Designing an antibody Fv against a Paraburkholderia BON domain-containing protein

The starting design is an antibody Fv modelled against a BON domain-containing protein from Paraburkholderia, possibly just one domain of it.

Target: MATPDIDSKAADRALRKEVVRALTRTKGLNTTRITVQAKGGIVTLEGSVPEQAEVDLASQAAQSVHGVTSVKNALAIIGLSGSQ

Starting design: VH: QVQLQESGPGLVKPSETLSLTCTVSGGSISDYDWSWIRQPPGKGLEWIGYINHNGNPSYNPSLKSRVTISVDTSKKQFSLKLSSVTAADTAVYYCARLDFLAPEGPEGIWGQGTMVTVSS VL: QSALTQPASVSGSPGQSITISCTGTSSDDDALDFVSWYQQHPGKAPKFMIYDVSKRPSGVSNRFSGSKSGNTASLTISGLQAEDEADYYCSSFLQGNQIAFGGGTKLTVL

Backbone model:
């Protein structure tokens, strides 16, 4: 059975914090349009990045965080010359 | 103990660039987010932006077109440039370590603040 | 307008408890997951009181406690004392690497 709701929500918040920290510390990754959710070890990345290499960087950085069991990468590539 | 100290001119003319430096002593500049915050007289705190040691800044959207924050890790300094100032930019300017994402939590370290007046 | 809404003022008597609210303008439940609270006396830099919703930094009295429910965070001050009279700000790290401060709440101790 899963842990109590209070413990699971606290664990989800802590994981989201660690993933956000890992993304913001990743050189070459523009995180300003990335939304992060974490639930039960599953991390979802939504929003957009300027380049395909950043989609890969975001997945690698999120996966590297202890406690992440899978990464759902739903990032779009938007706006190479303009802000989105 | 980590300490932050703002430095720069207290008086800036309209249309010019406000330039401030924050010197970090007693600790490492790496692995933290370093913020500038301002407070107009009698008003609330307004976050201007931050920078981390990788040189990745984030700026308040309302100021983004006029703001540059930079870091010099060898001098343990980070700086603020705010261009095209007006009287509305008159405020106390603080530098701070506001690293919400730090695993142990930040120690909430702020400089003492420096008053910058924009006036002819 | 601030992304975080606080009442302009609250008041209480010595020995009582008071609560200051901080409400996000987003419908997203995680908008206040990283909320911090600051105390500011006149002419002084803000003092860090609460981080990560409910954790106290070393040296902060246990009279100060934090919580959140949904899109509202709360700072509770128990055993109110005259020196608690100050401005209080909530702050949070929002999606998109934005830091927001609430508009501030003036606490008067009567």
């Amino acid at each position: 059975m899963a842990t109590p709701d209070i413990d699971s929500k606290a664990a989800d918040r802590a994981l989201r914090k660690e993933v956000v920290r890992a993304l913001t510390r990743t050189k070459g990754l523009n995180t300003t349009r990335i939304t992060v959710q974490a639930k039960g070890g599953i991390v979802t990345l939504e929003g957009s990045v300027p380049e395909q290499a950043e989609v890969d960087l975001a997945s690698q950085a999120a996966q590297s965080v202890h406690g992440v069991t899978s990464v759902k990468n739903a990032l779009a590539i938007i706006g190479l010359s303009g802000s989105q | 103990q980590v300490q932050l100290q703002e430095s720069g001119p207290g008086l800036v003319k309209p249309s010019e660039t406000l330039s401030l430096t924050c010197t970090v002593s007693g600790g490492s500049i790496s692995d933290y987010d370093w913020s500038w915050i301002r407070q107009p007289p009698g008003k609330g705190l307004e976050w201007i932006g931050y920078i981390n040691h990788n040189g990745n800044p984030s700026y308040n959207p309302s100021l983004k077109s006029r703001v540059t924050i930079s870091v010099d890790t060898s001098k343990k300094q980070f700086s603020l440039k705010l261009s095209s100032v007006t009287a509305a930019d008159t405020a106390v300017y603080y530098c701070a370590r506001l690293d919400f994402l730090a695993p142990e939590g930040p120690e909430g370290i702020w400089g003492q603040g420096t008053m910058v007046t924009v006036s002819s | 307008q601030s992304a975080l809404t606080q009442p302009a003022s609250v008041s209480g008597s010595p020995g009582q408890s008071i609560t200051i609210s901080c409400t996000g303008t987003s419908s997203d439940d995680d908008a206040l997951d990283f909320v911090s609270w600051y105390q500011q006396h006149p002419g002084k830099a803000p003092k860090f009181m609460i981080y990560d919703v409910s954790k106290r930094p070393s040296g902060v009295s246990n009279r100060f406690s934090g919580s959140k429910s949904g899109n509202t965070a709360s700072l509770t001050i128990s055993g109110l004392q005259a020196e608690d009279e100050a401005d209080y700000y909530c702050s949070s790290f929002l999606q998109g690497n934005q830091i927001a401060f609430g508009g501030g709440t003036k606490l008067t101790v009567l």

Numbering runs sequentially along each chain. The Fv sits on a target helix rich in positive charge. Heavy-chain Asp33 forms a salt bridge with target Arg25, while light-chain Asp33 and Asp52 pair with target Arg16 and Lys17. Heavy-chain Leu101 and light-chain Phe93 cover target Val20, and light-chain Gln95 reaches a neighbouring strand. All structures and binding changes here are computed by structure prediction rather than measured. Each variant is compared with the current lead, initially the starting design.

1. What does heavy-chain Pro103 to Lys do in CDR-H3, where the proline rests against target Arg21? Result: The replacement is predicted to be deleterious. Lysine keeps that contact and adds a salt bridge to target Glu18, but heavy-chain Leu101 leaves target Val20, and light-chain Asp30 and Phe34 lose contacts with target Arg16. These losses may outweigh the new charge pair.

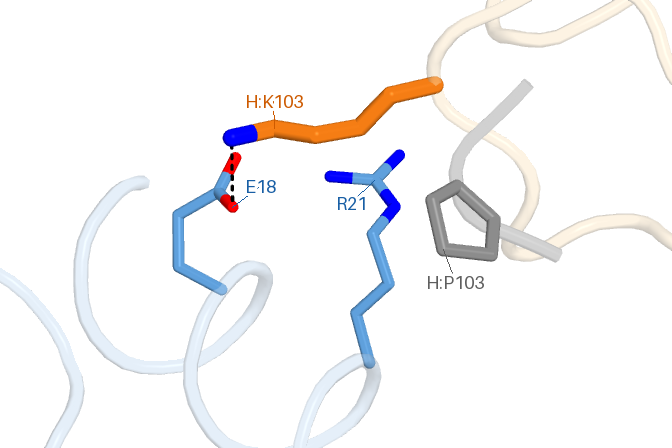
Heavy-chain Pro103 (gray, overlaid on the new pose) to Lys (orange), with target Glu18 and Arg21 in blue. These views use one predicted model apiece and draw its polar contacts as dashes; a bond that most other predictions lack is treated as absent in the text.

2. What happens with heavy-chain Asp31 to Glu plus light-chain Phe34 to Gln and Asn97 to Leu? The aspartate's backbone hydrogen-bonds to target Arg21 and Arg25, the phenylalanine lies against target Arg16 and Lys17, and the asparagine bonds to target Thr31. Result: This is predicted to be strongly deleterious, and no reliable pose emerges. Losing an aromatic surface and a hydrogen-bonding group may contribute, but the effects cannot be separated.

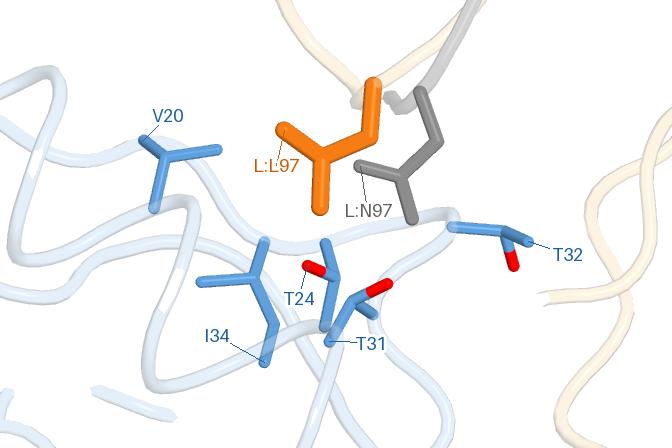
Light-chain Asn97 to Leu, with target Thr24, Thr31 and Thr32.

3. How do heavy-chain Asp31 to Gly and Leu101 to Pro fare with light-chain Ala31 to Val? The aspartate's backbone bonds to target Arg21 and Arg25, the leucine covers target Val20 and Arg21, and the alanine has no lasting contact. Result: The predicted effect is strongly deleterious, leaving the Fv's placement uncertain. Glycine frees a backbone and proline restricts it, so either could distort its heavy-chain loop.

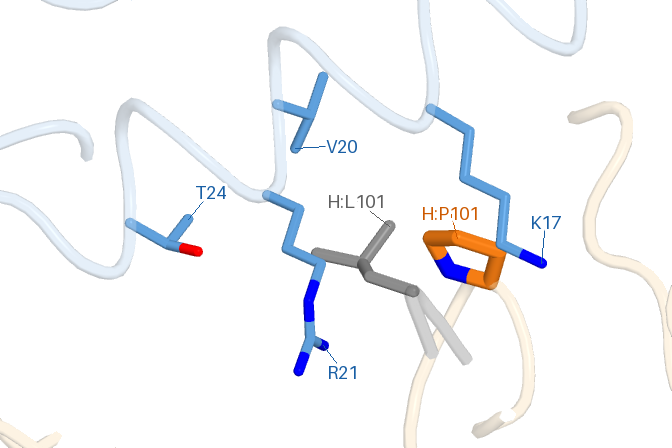
Heavy-chain Leu101 to Pro, overlaid on the earlier pose near target Val20 and Arg21.

4. What follows from heavy-chain Asn52 to Arg and Asn56 to Gly, with light-chain Gly96 to Tyr? In CDR-H2, Asn52 bonds to the backbone of target Thr24 and Asn56 grazes the same region, while the CDR-L3 glycine skims target Thr32 and Ile34. Result: The variant is predicted to be deleterious. The hydrogen bond disappears, the Fv shifts, and neither arginine nor tyrosine makes more than glancing contact. The added bulk seems to find no useful fit.

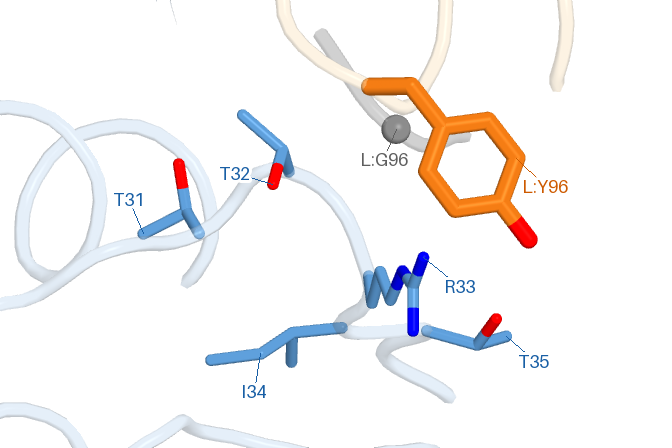
Light-chain Gly96 to Tyr, beside target Thr32, Ile34 and Thr35.

5. What is the effect of heavy-chain Leu101 to Ala, where CDR-H3 meets target Val20 and Arg21? Result: It is predicted to be deleterious. The Fv moves and alanine settles against target Arg25 instead. A methyl group is probably too short to cover the valine and the nonpolar stem of the arginine as leucine does.

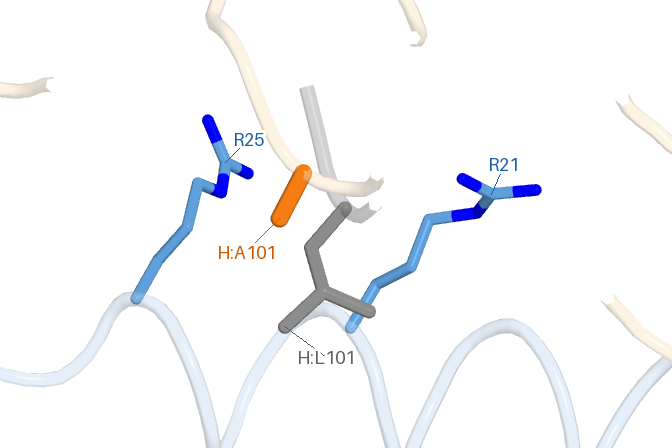
Heavy-chain Leu101 to Ala in the new pose, with target Arg21 and Arg25.

6. How does heavy-chain Asp31 to Tyr affect CDR-H1, whose backbone bonds here to target Arg21 and Arg25? Result: A strongly deleterious effect is predicted, with no dependable pose. Although the original bonds use the backbone, a short acidic side chain may help seat the loop beside these positive charges.

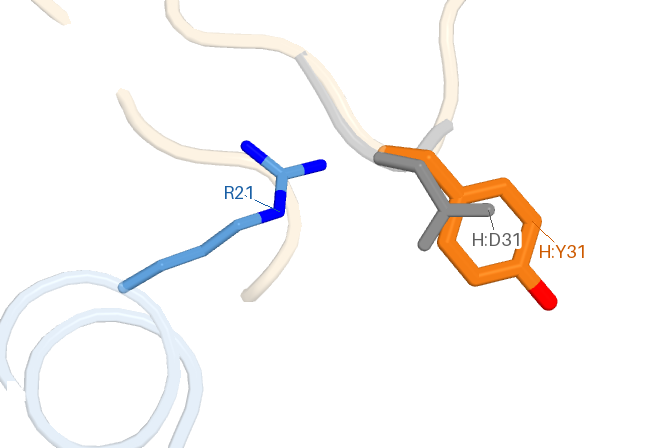
Heavy-chain Asp31 to Tyr, overlaid on the earlier pose beside target Arg21.

7. What about heavy-chain Asp31 to Gly alone, beside the same target arginines? Result: This too is predicted to be strongly deleterious, and the Fv cannot be placed reliably. Since both a large and a tiny residue fare badly, losing aspartate is a likelier explanation than crowding.

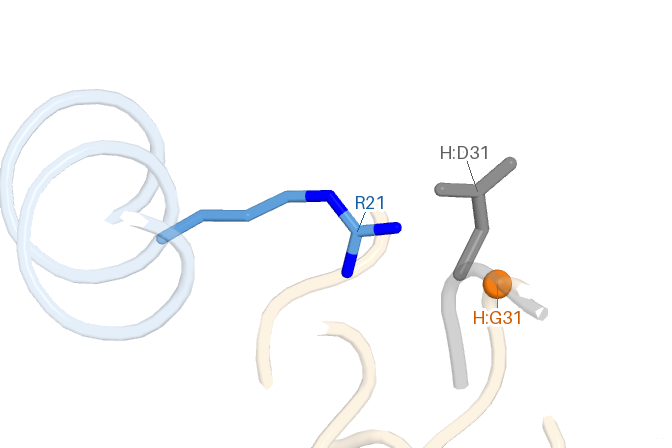
Heavy-chain Asp31 to Gly, overlaid on the earlier pose beside target Arg21.

8. What comes of light-chain Phe34 to Leu, Asp52 to Tyr and Gly96 to Ser? The phenylalanine contacts target Arg16 and Lys17, the aspartate pairs with that lysine, and the glycine brushes target Thr32 and Ile34. Result: Together they are predicted to be deleterious. The new residues make only faint contact, and in the shifted pose light-chain Asp33 swaps its salt bridge from target Arg16 to Arg13. Reduced packing and charge pairing around target Lys17 are plausible causes.

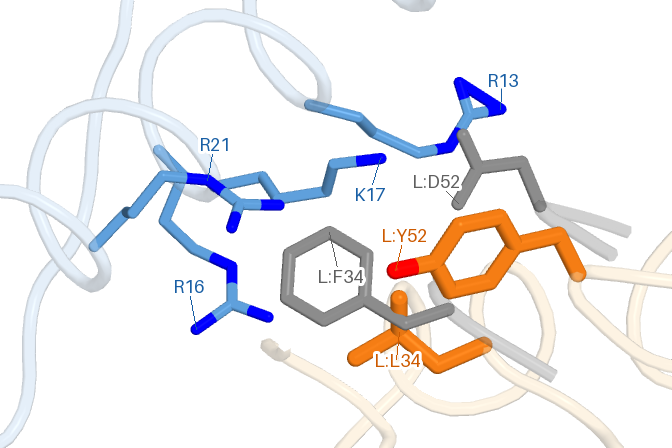
Light-chain Phe34 to Leu and Asp52 to Tyr, with target Arg16, Lys17 and Arg21.

9. How does the Fv respond to heavy-chain Leu101 to Asp with light-chain Asp30 to Ser and Gln95 to Met? The leucine covers target Val20 and Arg21, the aspartate bonds to target Arg16 and Gln37, and the glutamine bonds to the backbone of target Val36. Result: The combination is predicted to be strongly deleterious and yields no trustworthy pose. Placing a charge against valine could be costly, as could removing glutamine's hydrogen bond, though neither is isolated.

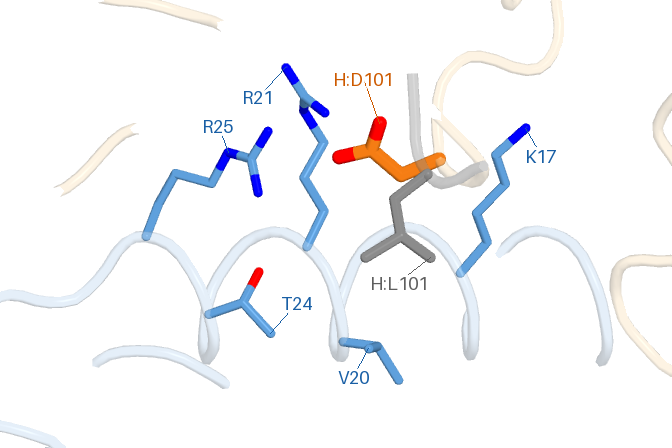
Heavy-chain Leu101 to Asp, overlaid on the earlier pose near target Val20, Arg21 and Thr24.

10. What does heavy-chain Leu101 to Pro do by itself at the contact with target Val20 and Arg21? Result: It is predicted to be strongly deleterious, with the pose unresolved. Proline lacks leucine's reach and constrains the backbone, which may explain why it costs more than alanine.

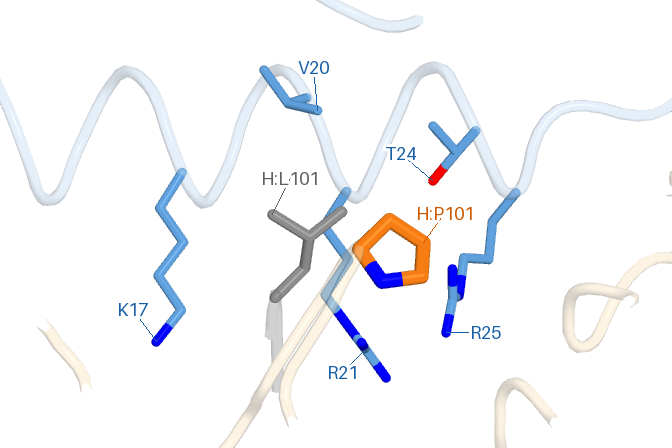
Heavy-chain Leu101 to Pro, overlaid on the earlier pose near target Val20, Arg21 and Arg25.

11. What happens with heavy-chain Tyr32 to Met, at a CDR-H1 position that grazes target Arg25? Result: The prediction is a deleterious change. Methionine makes no persistent target contact, the Fv shifts, and heavy-chain Leu101 leaves target Arg21. The tyrosine ring may help by supporting the surrounding loops.

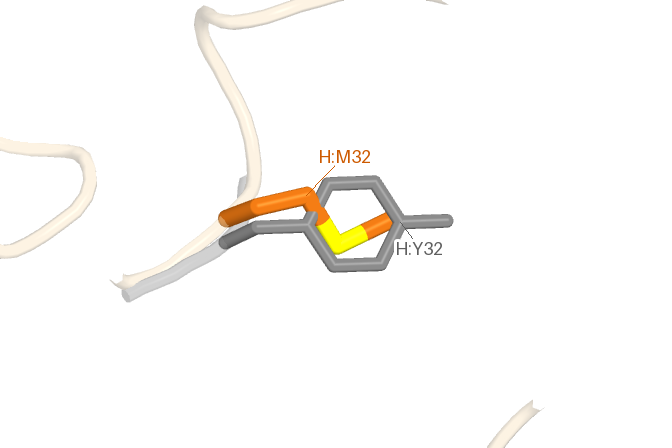
Heavy-chain Tyr32 to Met in the new pose, with no target residue near enough to draw.

12. How do heavy-chain Phe100 to Tyr and light-chain Gly96 to Asn and Asn97 to Ser perform? The phenylalanine's backbone bonds to target Lys17, the glycine skims target Thr32 and Ile34, and the asparagine bonds to target Thr31. Result: They are predicted to be deleterious. Serine may be too short to keep the hydrogen bond, but without a reliable pose the cause remains open.

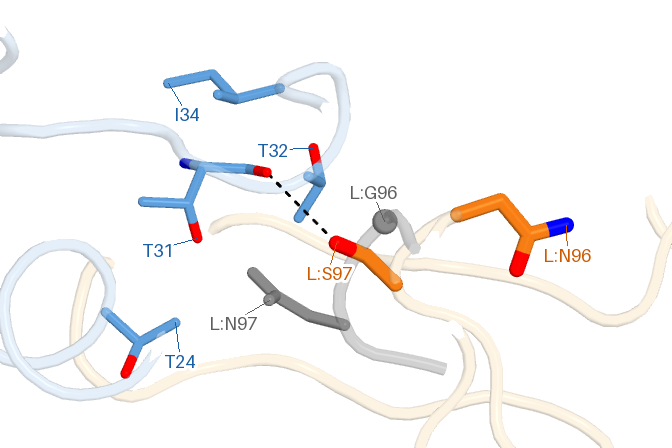
Light-chain Asn97 to Ser and Gly96 to Asn, with target Thr31, Thr32 and Ile34.

13. What follows from heavy-chain Asp99 to Glu, at a CDR-H3 position with no consistent target contact? Result: Although it preserves the charge, the replacement is predicted to be strongly deleterious, and no clear pose forms. The contacts do not explain this; the extra length may disturb the loop.

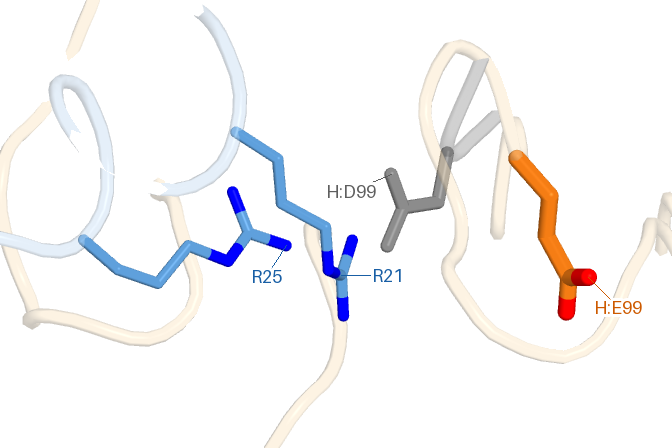
Heavy-chain Asp99 to Glu, overlaid on the earlier pose with target Arg21 and Arg25.

14. What do heavy-chain His53 to Tyr, Pro103 to Lys and Gly105 to Asn do together? The proline rests on target Arg21, while the CDR-H2 histidine and CDR-H3 glycine have no lasting contacts. Result: This variant is predicted to be strongly beneficial and becomes the current lead, carrying all three replacements forward. Tyrosine lies against target Arg25 and Lys27, lysine pairs with target Glu18, and the new asparagine finds no steady partner. Heavy-chain Asp31 gains a salt bridge to target Lys27, and heavy-chain Asn54 bonds to the backbone of target Thr26 and Leu29. An aromatic ring suits the long stems of basic residues and may help anchor CDR-H2. The lysine alone is unfavorable in variant 1, so one or both companions appear necessary.

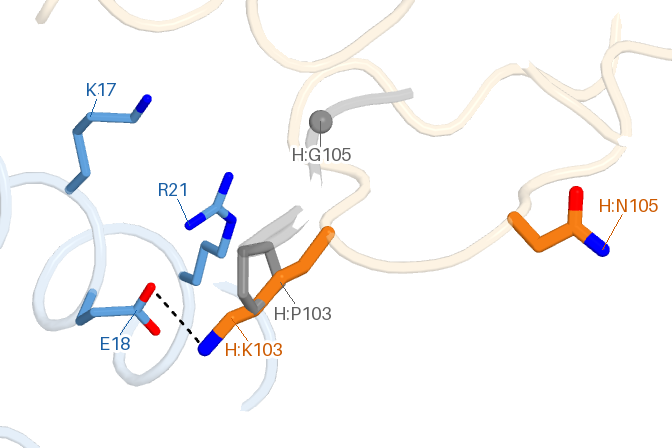
Heavy-chain Pro103 to Lys and Gly105 to Asn, with target Lys17, Glu18 and Arg21.

15. How does the current lead respond to heavy-chain Tyr53 to Phe with light-chain Phe93 to Leu and Gln95 to His? The tyrosine contacts target Arg25 and Lys27, the phenylalanine covers target Val20, and the glutamine engages target Thr35 and Val36. Result: The set is predicted to be deleterious. Heavy-chain Phe53 retains the ring contacts, but light-chain Leu93 and heavy-chain Leu101 both miss target Val20, and histidine loses the bond to the strand. The light-chain replacements therefore look the likelier cause.

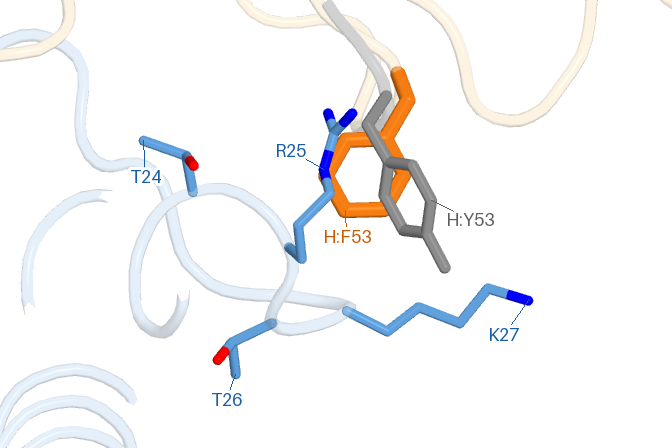
Heavy-chain Tyr53 to Phe, beside target Thr24, Arg25 and Lys27.

16. What about heavy-chain Asn52 to Asp, Tyr53 to His and Leu101 to Pro? In the current lead, the asparagine brushes target Thr31 and Thr32, the tyrosine meets target Arg25 and Lys27, and the leucine covers target Val20 and Thr24. Result: A strongly deleterious outcome is predicted. Aspartate only grazes target Thr32, histidine trades the ring packing for a bond to the backbone of target Thr24, and proline misses target Val20. Heavy-chain Asp99 and Lys103 also lose salt bridges to target Arg25 and Glu18, suggesting a rearranged CDR-H3.

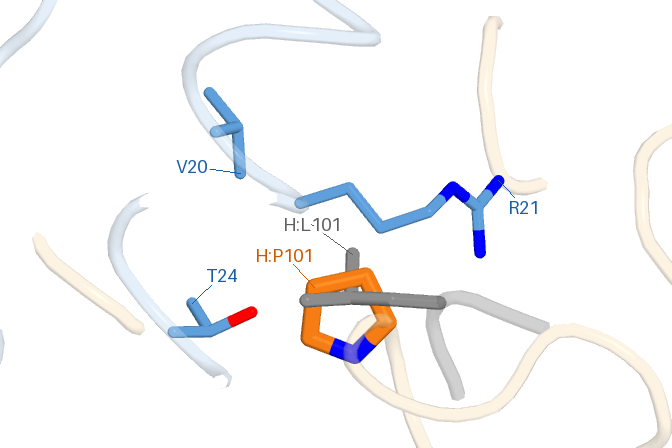
Heavy-chain Leu101 to Pro, with target Val20, Arg21 and Thr24.

17. What comes of heavy-chain Asp33 to Gln with light-chain Asp33 to Ser and Gly96 to Leu? The aspartates pair with target Arg25 and Arg16 respectively, and the glycine skims target Thr32 and Ile34. Result: This is predicted to be strongly deleterious. Leucine gains contact with target Val20 and Ile34, but both salt bridges vanish and the Fv shifts. The added nonpolar packing apparently cannot repay the lost charge pairs, and may itself displace the loops.

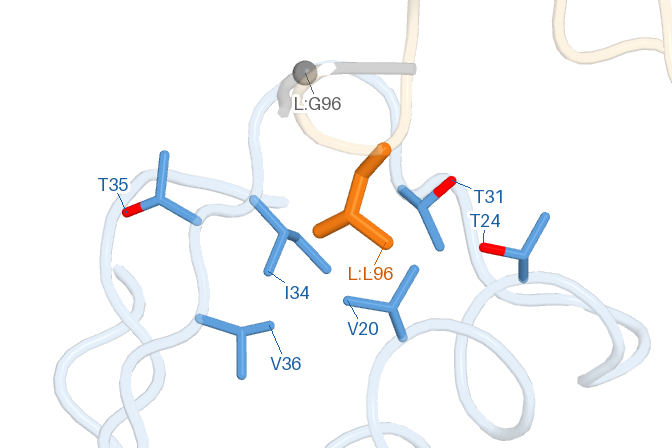
Light-chain Gly96 to Leu in the new pose, with target Val20, Thr24 and Ile34.

18. What does light-chain Ala31 to Val do, at a CDR-L1 position without a stable target contact? Result: It is predicted to be beneficial and joins the current lead. Valine has no steady contact either. Nearby, light-chain Asp29 exchanges its salt bridge to target Arg13 for a hydrogen bond from its own backbone, and light-chain Asp30 loses a salt bridge to target Arg16. These changes do not explain the gain, though a branched side chain might steady the loop. Its presence in variant 3 shows how a combination can include a replacement that is useful in another setting.

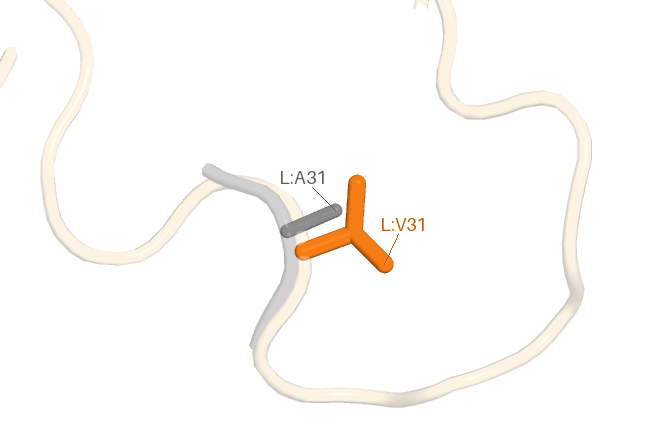
Light-chain Ala31 to Val, with no target residue near enough to draw.

The best design overall is variant 18, which carries heavy-chain His53 to Tyr, Pro103 to Lys and Gly105 to Asn, plus light-chain Ala31 to Val. Its interface is modelled with confidence, and its predicted binding is far better than that of the starting design.

Final design: VH: QVQLQESGPGLVKPSETLSLTCTVSGGSISDYDWSWIRQPPGKGLEWIGYINYNGNPSYNPSLKSRVTISVDTSKKQFSLKLSSVTAADTAVYYCARLDFLAKENPEGIWGQGTMVTVSS VL: QSALTQPASVSGSPGQSITISCTGTSSDDDVLDFVSWYQQHPGKAPKFMIYDVSKRPSGVSNRFSGSKSGNTASLTISGLQAEDEADYYCSSFLQGNQIAFGGGTKLTVL

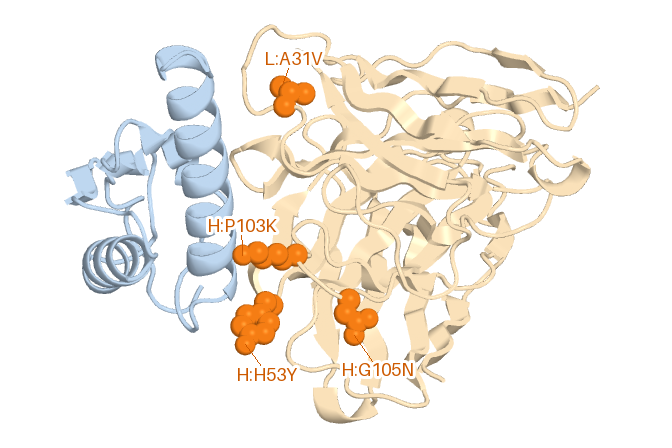
The final complex, with the target pale blue, the binder pale orange and side chains that differ from the start as orange spheres.

What does this target want from a binder? The predictions favor short acidic side chains facing its basic helix and the adjoining loop. Heavy-chain Asp31 pairs with target Lys27, and heavy-chain Asp33 and Asp99 with target Arg25. Light-chain Asp33 serves target Arg13 and Arg16, and light-chain Asp52 serves target Lys17 and Arg21. Heavy-chain Lys103 complements target Glu18, but is favored only alongside its companion replacements.

Among these charges, the predictions favor substantial nonpolar surfaces: heavy-chain Leu101 over target Val20 and Thr24, light-chain Phe34 along the helix, and an aromatic ring at heavy-chain position 53 against target Arg25 and Lys27. At the edges they favor amides, with heavy-chain Asn54 and light-chain Gln95 bonding to the target backbone and light-chain Asn97 to target Thr31.

Single replacements argue against alanine or proline at heavy-chain 101, glycine or tyrosine at heavy-chain 31, methionine at heavy-chain 32 and even glutamate at heavy-chain 99. With less certainty, since the evidence comes from combinations, the predictions also discourage removing the other salt-bridging aspartates or replacing light-chain Phe34, Phe93, Gln95, Gly96 or Asn97.